# Fitting a minibinder to a Brachionus glycosyl hydrolase

This site on a glycosyl hydrolase from Brachionus poses a problem of mixed chemistry. Its strands and loops set hydrophobic side chains beside polar and charged ones, so a binder must cover nonpolar surface while accommodating groups that prefer water.

Target sequence: MKLFFIYLIVVISLKLSNSCEPPDCDRLDCGTCGNACCSLEFLLQPDPNTLNIMISSLLHNGGPDDHYKFVTSSDLRPYNISCNFILQGIHTTLVKKYNDTLNFAIFPETSQKYFQSRMRAFSISQIGGAYCDEGQNYKNLIYLIKNLNVEYIENHVAGCEPTPRR

Starting binder sequence: QLKKSFSFDFNADDLTKDELIEQIKSKVEELENIDPDDAEVFAEIMEQLLALVKELPKLEKEEDDQ

Predicted structure:
């Protein structure tokens, strides 16, 4: 009798995500379904300062789907730090309006002259309800980067794919 | 705000600008030296780095007030 209501409450969403409970929902893992976070590395043609401006501008303007927001950009060059820029943005999902945090670390790339920047990019869901979100964190990053319209190479992929639901 | 498996004790009132910069440099070095395929360690380091970096403007403002 009560088992059906208990099952329905669980299905509705309180614990549909990665099985976390507050305060554990600020987790630093990518979840069992494979995409509660996504970490990528890029080589990009623009220099770090130009790349910072381009990404910041795109975030300020809502990104490719108008659901991106700029949070902050920090220029580390005055402090003689090997990372030139740290950026943060947010993407809000369309249907359930959950926030994903986007973090970027931009380094000068000096091993060759054509790709002037190396960037580590990370997207993580801020709420445990992001379980099995069909690669939303990967989409958050790759849609943004594709919309820069610059030449890039995607070097490393961690936590982003595959989602086994196919 | 609470993290049971990961804790970063940070109090900007206890750091000078130079000490903050040195901690940022240390975190950047950790970021560059981790296995790029370990997304969970990367996420932890990035969160710590962002927390440190967000304190720079506060200490810059205090310096300007002198």
């Amino acid at each position: 009798m009560k088992l059906f209501f208990i099952y329905l409450i669980v299905v509705i969403s309180l614990k549909l995500s990665n099985s976390c409970e507050p305060p554990d929902c600020d987790r630093l893992d990518c979840g069992t379904c494979g995409n509660a976070c996504c970490s990528l590395e890029f080589l990009l043609q623009p220099d770090p300062n130009t790349l910072n401006i381009m990404i910041s501008s795109l975030l300020h303007n809502g990104g490719p789907d108008d659901h991106y927001k700029f949070v902050t950009s920090s220029d580390l060059r005055p402090y003689n730090i090997s990372c030139n820029f740290i950026l943060q943005g947010i993407h809000t999902t369309l249907v359930k309006k959950y926030n994903d945090t986007l973090n970027f670390a931009i380094f000068p790339e000096t091993s060759q002259k054509y790709f002037q920047s190396r960037m580590r990019a990370f997207s993580i869901s801020q709420i445990g309800g992001a379980y099995c979100d069909e690669g939303q964190n990967y989409k958050n990053l790759i849609y943004l980067i594709k919309n820069l319209n610059v030449e890039y190479i995607e070097n490393h992929v961690a936590g982003c794919e595959p989602t086994p639901r196919r | 705000q609470l993290k049971k498996s990961f804790s970063f004790d940070f109090n900007a009132d206890d750091l000078t600008k130079d000490e903050l910069i040195e901690q940022i440099k240390s975190k950047v070095e950790e970021l560059e030296n981790i296995d790029p395929d370990d997304a969970e360690v990367f996420a932890e380091i990035m969160e710590q780095l962002l927390a440190l970096v967000k304190e720079l403007p506060k200490l810059e403002k205090e310096e300007d007030d002198q």

The binder meets the site with two helices. Each round mutates the parent sequence, meaning the best design so far. Every structure and binding verdict here comes from computation rather than experiment.

## Round 1: p.Pro36Ile, p.Leu56Thr, p.Glu60Asp

The binder's loop residue Pro36 touches target His156. In helix 2, Leu56 and Glu60 rest against target Tyr79, with Glu60 adding a hydrogen bond.

This variant is predicted to lose affinity. Ile36 adds contacts with target Glu41 and Arg120, but the shorter Thr56 and Asp60 only graze Tyr79, which may outweigh that gain.

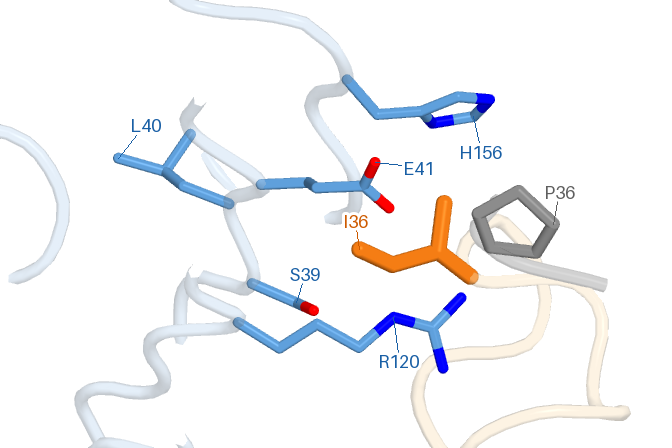
Binder p.Pro36Ile near target Glu41, Arg120 and His156, with the old side chain gray, the new one orange and target residues blue. Here and below, any dashes link polar atoms that lie close in one sampled model; the discussion ignores those that don't recur across predictions.

## Round 2: p.Ile24Gln, p.Ala39Val, p.Glu40Tyr

Binder Ile24, in helix 1, contacts target Ile81. In helix 2, Ala39 meets target Ala158, and Glu40 lies near the similarly charged target Asp29.

Together, the mutations probably impair binding severely, as modelled. No reliable bound arrangement emerges, so there are no new contacts to explain the loss.

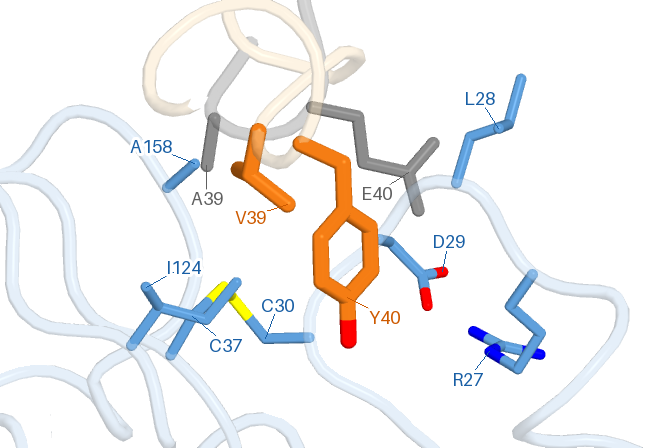
Binder p.Ala39Val and p.Glu40Tyr near target Asp29, Cys37 and Ala158.

## Round 3: p.Lys3Met, p.Met46Lys, p.Glu47Ser

Binder Met46 lies across the target's strand residues Asn103 and Ala105, while binder Lys3 and Glu47 make no lasting contact.

The prediction for the binder is much worse binding, and it cannot be placed with confidence. Burying a lysine charge at position 46 is a plausible but untested cause.

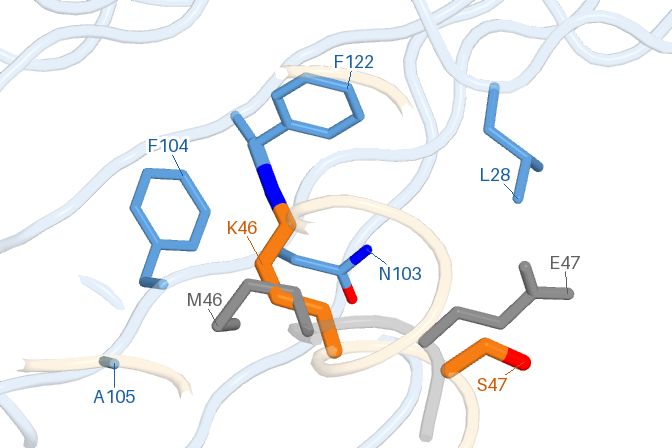
Binder p.Met46Lys and p.Glu47Ser near target Asn103, Ala105 and Phe122.

## Round 4: p.Leu2Trp, p.Leu56Phe, p.Glu60Ile

Binder Leu56 and Glu60 both engage target Tyr79, whereas binder Leu2 has no regular partner.

The variant loses computed affinity. Trp2 stays unengaged and Phe56 still meets Tyr79, but Ile60 hardly reaches it and offers no hydrogen bond. A poorer fit around the tyrosine may be responsible.

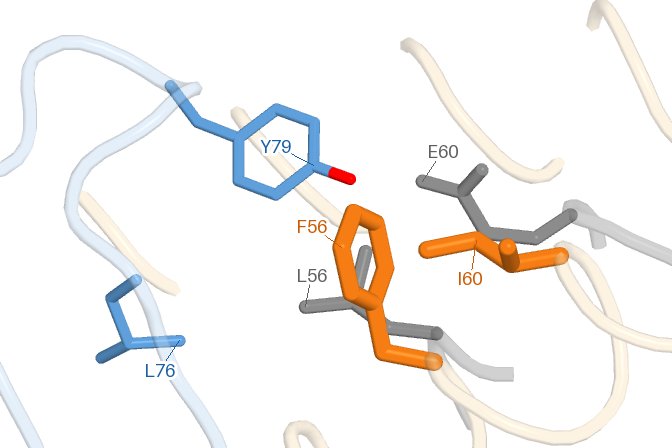
Binder p.Leu56Phe and p.Glu60Ile near target Leu76 and Tyr79.

## Round 5: p.Lys17Tyr

Binder Lys17 leans on target Tyr79 from helix 1.

The mutation is expected to impair binding. Tyr17 keeps the contact, but the binder shifts, gaining a backbone hydrogen bond to target Arg120 and losing the bond from its Lys54 to target Gln88. A rigid ring may fit here less easily than flexible lysine.

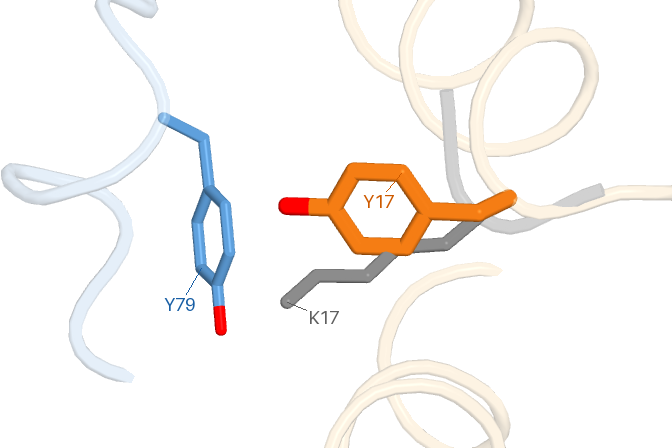
Binder p.Lys17Tyr beside target Tyr79.

## Round 6: p.Asp9Ala, p.Ala39Leu, p.Leu50Phe

Binder Ala39 touches only target Ala158, and binder Leu50 meets target Ile86 and Asn103. The binder's Asp9 has no stable contact.

These mutations make the modelled binder bind better, and all three enter the parent sequence. Leu39 extends to target Cys30 and Cys37, and Phe50 adds target Thr72, Leu87 and Gln88, though binder Lys54 loses its hydrogen bond. Fuller packing likely helps, but no single mutation can be credited.

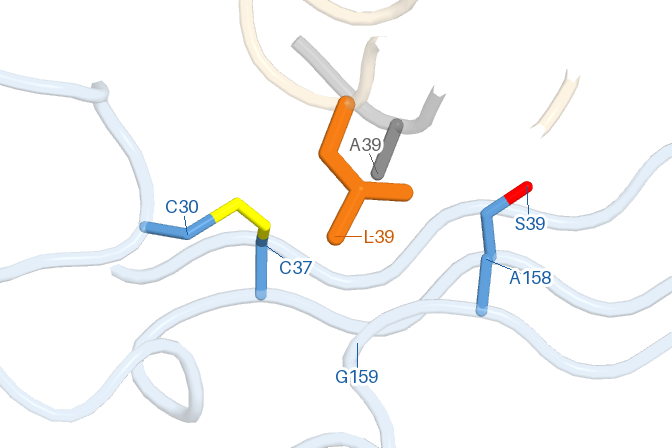
Binder p.Ala39Leu near target Cys30, Cys37 and Ala158.

## Round 7: p.Lys3Tyr, p.Lys17Ala, p.Leu56Gln

Binder Lys17 and Leu56 both press against target Tyr79, while binder Lys3 lacks a steady partner.

The variant suffers a large predicted loss of affinity and has no dependable placement. Removing nonpolar surface around Tyr79 is one possible explanation.

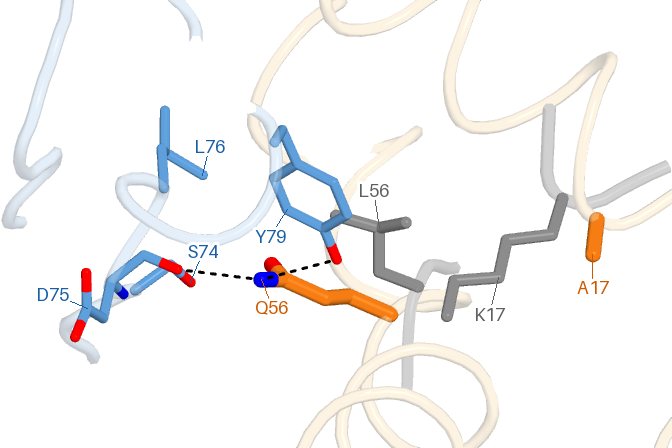
Binder p.Leu56Gln and p.Lys17Ala near target Leu76 and Tyr79.

## Round 8: p.Ile21Asn

Binder Ile21, in helix 1, sits against target Tyr79.

This mutation is predicted to impair binding greatly. Asn21 hydrogen-bonds to the Tyr79 backbone, but that apparently cannot repay the lost hydrophobic packing and the cost of stripping water from an amide.

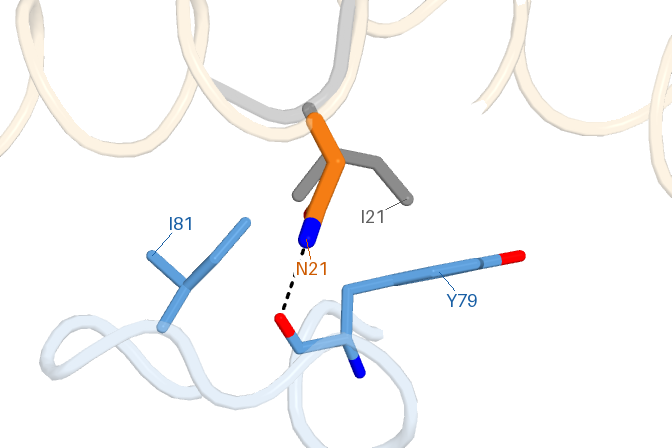
Binder p.Ile21Asn near target Tyr79 and Ile81.

## Round 9: p.Gln1Arg, p.Glu40Tyr, p.Val53Thr

The binder's Gln1 touches target Cys25, its Glu40 adjoins target Asp29, and its Val53 covers target Leu76 and Ile86.

The computed verdict is that the binder binds worse. Arg1 disengages, Tyr40 only brushes the target, and Thr53 trades Ile86 for a hydrogen bond to target Ser74. Binder Glu32 also loses its salt bridge to target Arg118. These losses may outweigh any relief of charge repulsion at position 40.

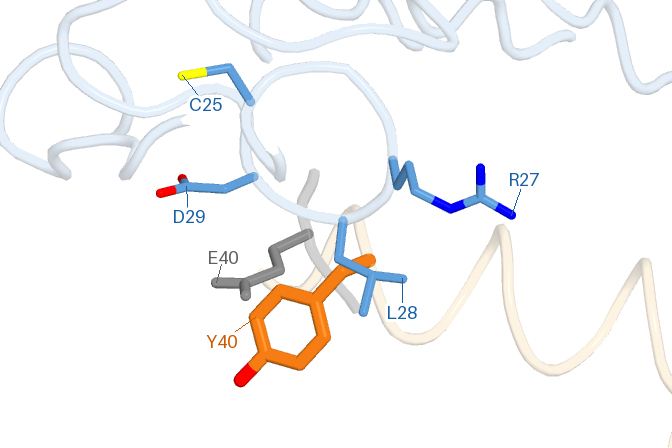
Binder p.Glu40Tyr near target Leu28 and Asp29.

## Round 10: p.Ile21Val, p.Leu39Phe, p.Glu60Gln

Binder Ile21 and Glu60 contact target Tyr79, and binder Leu39 nestles among target Cys30, Cys37 and Ala158.

This variant loses modelled affinity. Phe39 adds target Phe122 and Gly159, and the smaller Val21 still meets Tyr79, but Gln60 lets go. Thinner coverage of the tyrosine may be the cause.

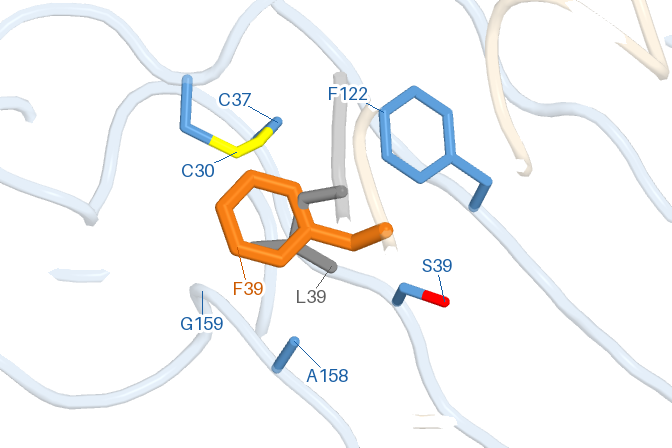
Binder p.Leu39Phe near target Cys30, Cys37, Phe122 and Ala158.

## Round 11: p.Phe42Glu

Binder Phe42, in helix 2, lies against target Arg120 and Phe122.

By the prediction, p.Phe42Glu probably improves binding, and it joins the parent sequence. Glu42 keeps the Phe122 contact while forming a salt bridge with Arg120 and a hydrogen bond with target Ser39. This partly polar spot seems to suit glutamate better than a bulky ring, whether through charge or easier fit.

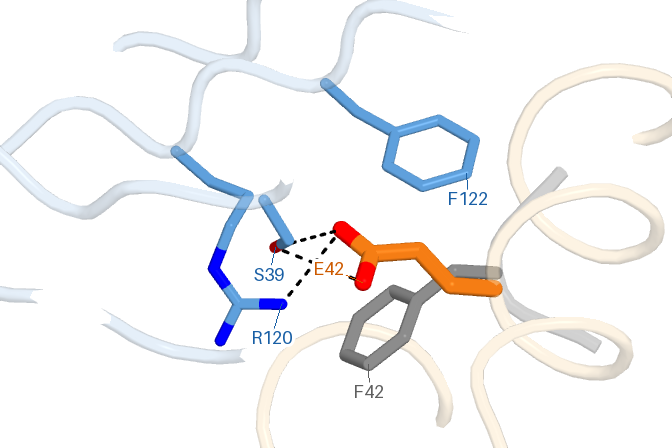
Binder p.Phe42Glu near target Ser39, Arg120 and Phe122.

## Round 12: p.Glu40Thr, p.Glu42Leu, p.Glu60Leu

Binder Glu40 now skims target Cys30. Binder Glu42 bonds to target Ser39 and Arg120, and binder Glu60 to target Tyr79.

The mutated binder is expected to bind about as well, so the parent sequence stays. Those bonds vanish, but Leu42 retains target Phe122, and helix 1 regains contacts with target Ser82 and Phe107. Such compensation may make the glutamates replaceable.

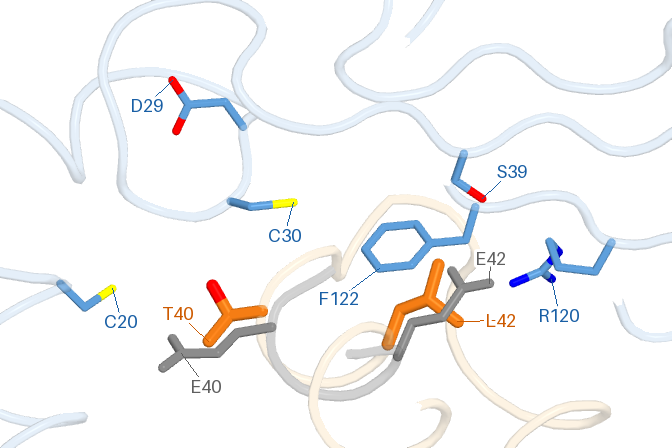
Binder p.Glu42Leu and p.Glu40Thr near target Asp29, Arg120 and Phe122, with the old binder overlaid on the new pose.

## Round 13: p.Lys17Ser, p.Glu32Tyr, p.Phe50Ile

Binder Lys17 touches target Tyr79. Binder Glu32 meets target Phe107 and pairs with target Arg118, while binder Phe50 spans the strands around target Ile86.

The variant's predicted affinity falls sharply. Ser17 and Tyr32 hold no steady contacts, and Ile50 gives up target Thr72 and Leu87. Weakening several separate patches at once probably accounts for the drop.

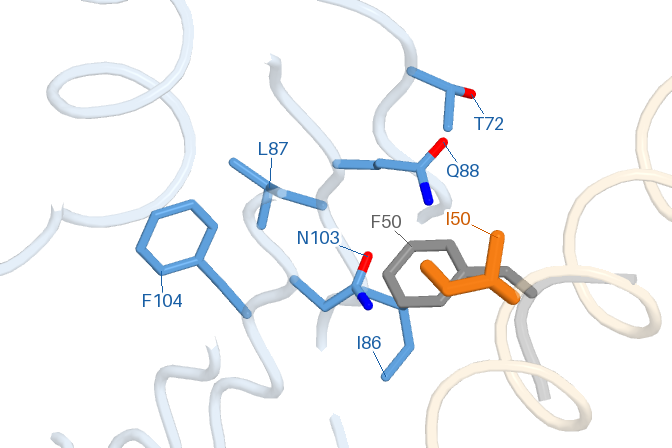
Binder p.Phe50Ile near target Thr72, Ile86, Gln88 and Asn103.

## Round 14: p.Met46Trp, p.Glu47Ala, p.Pro57Arg

Binder Met46 now contacts target Asn103 and Phe122. Glu47 and Pro57, also in helix 2, have no consistent partners.

The mutations improve computed binding and are all carried forward. The binder shifts, Trp46 adds target Phe104, Ala105 and Arg120, and Arg57 hydrogen-bonds to target Ser74 and the backbone of target Ser73. The broad ring, the new bonds and the removal of a helix-straining proline could each contribute.

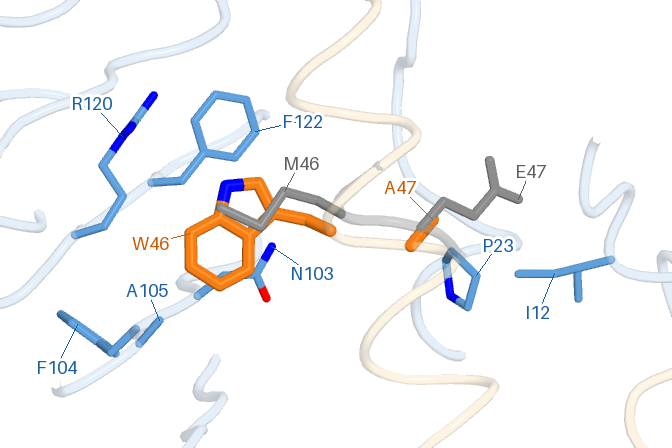
Binder p.Met46Trp and p.Glu47Ala near target Asn103, Ala105 and Phe122, with the old binder overlaid on the new pose.

## Round 15: p.Ser5Met, p.Val28Ile, p.Glu40Asp

Binder Val28 meets target Cys83 and Phe107, binder Glu40 touches target Asp29, and binder Ser5 is unengaged.

The modelled binder binds much as before, and the mutations are not kept. Despite a shift in placement, Ile28 has the same partners, suggesting room for an extra carbon. Asp40 hydrogen-bonds to the backbone of target Cys30 without evident benefit.

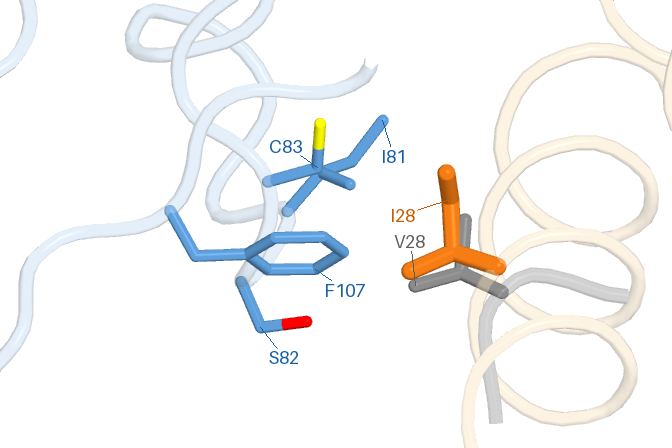
Binder p.Val28Ile near target Cys83 and Phe107.

## Round 16: p.Asp13Leu, p.Glu40Asp, p.Lys58Thr

Of these binder residues, only Glu40 has a steady partner, target Asp29.

The variant roughly keeps its predicted affinity, leaving the parent sequence unchanged. Asp40 again bonds to target Cys30, while binder Pro36 loses target Val157. Keeping a negative charge beside Asp29 may limit what the bond is worth.

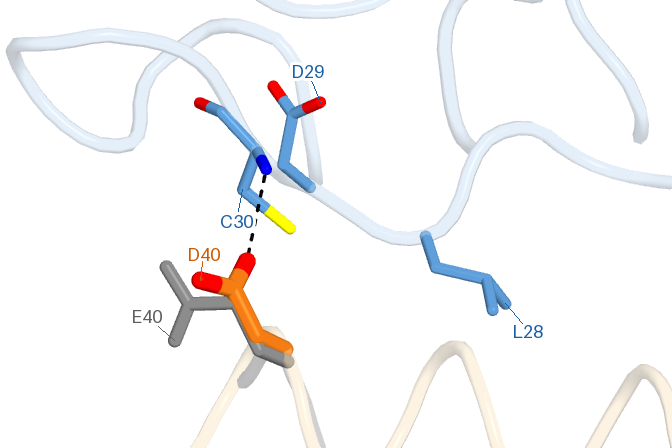
Binder p.Glu40Asp near target Leu28, Asp29 and Cys30.

## Round 17: p.Ile34Thr, p.Leu39Phe, p.Phe50Met

The binder's loop residue Ile34 grazes target Arg120. Its Leu39 and Phe50 cover the patches around target Cys37 and Ile86, respectively.

These mutations make little difference to computed binding and are set aside. In a shifted pose, the Thr34 backbone bonds to Arg120 and Phe39 adds target Gly159, while Met50 loses target Thr72 and Leu87. Gains and losses appear to cancel.

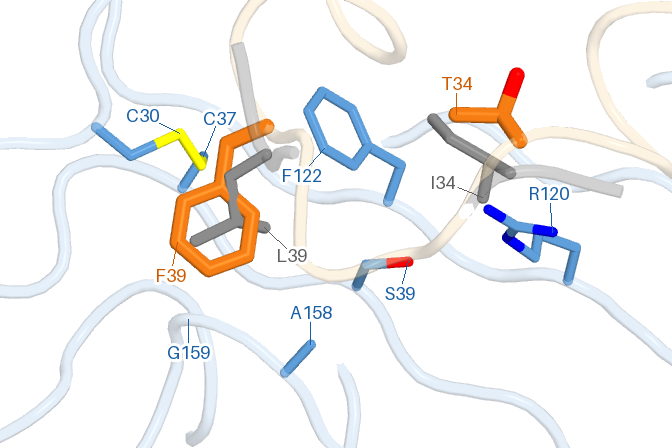
Binder p.Leu39Phe and p.Ile34Thr near target Cys37, Arg120 and Gly159.

## Round 18: p.Leu31Arg, p.Glu32Asp, p.Arg57Glu

Binder Leu31 rests on target Arg120 and bonds to it through its own backbone. Binder Glu32 engages target Phe107 and Arg118, and binder Arg57 bonds to target Ser73 and Ser74.

The prediction is that this set makes the binder bind worse. The pose shifts, with Arg31 near Arg120, and Asp32 keeps its salt bridge but approaches target Glu41. Glu57 bonds only to Ser74. Repulsion between like charges is a likely contributor.

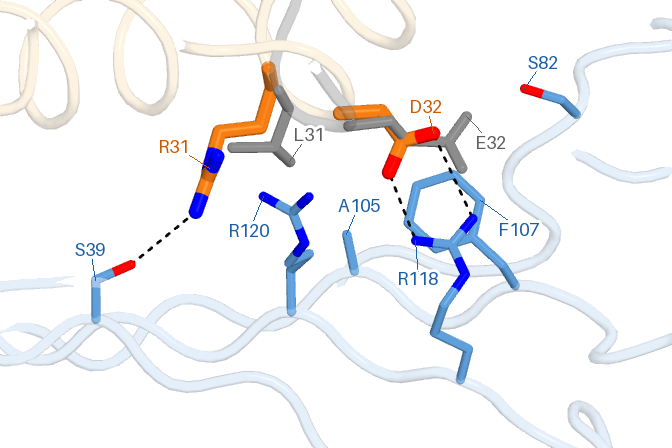
Binder p.Leu31Arg and p.Glu32Asp near target Phe107, Arg118 and Arg120.

## The resulting binder

The best design comes from round 14 and is predicted to bind far better than the start, with a confidently modelled interface. It carries p.Asp9Ala, p.Ala39Leu, p.Phe42Glu, p.Met46Trp, p.Glu47Ala, p.Leu50Phe and p.Pro57Arg.

Final sequence: QLKKSFSFAFNADDLTKDELIEQIKSKVEELENIDPDDLEVEAEIWAQLFALVKELRKLEKEEDDQ

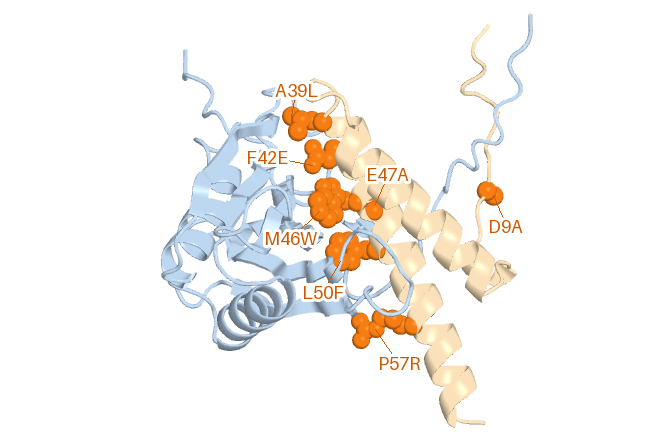
The final complex, with the target pale blue, the binder pale orange and side chains that differ from the start as orange spheres.

## What this target wants

The predictions favor nonpolar packing around target Tyr79 and Ile81. The clearest case is binder Ile21, supported by its neighbors Ile24 and Leu56, and lysine fares better than tyrosine at binder position 17.

Across the target's strands, they favor large hydrophobic side chains on helix 2: Leu39 by target Cys37, Trp46 by target Ala105 and Phe122, and Phe50 by target Ile86. Each arrives with other mutations, so individual contributions remain uncertain.

The favored polar contacts join binder Glu32 to target Arg118, binder Glu42 to target Arg120, and binder Arg57 to target Ser73 and Ser74. Position 42 prefers glutamate to phenylalanine, though leucine is tolerated in combination.

The predictions argue against making binder Ile21 polar and, less directly, against lysine at position 46, polar residues at 53 or 56, and new like-charge pairs at target Arg120 or Glu41. An added hydrogen bond is no assurance of better predicted binding, especially when it costs packing.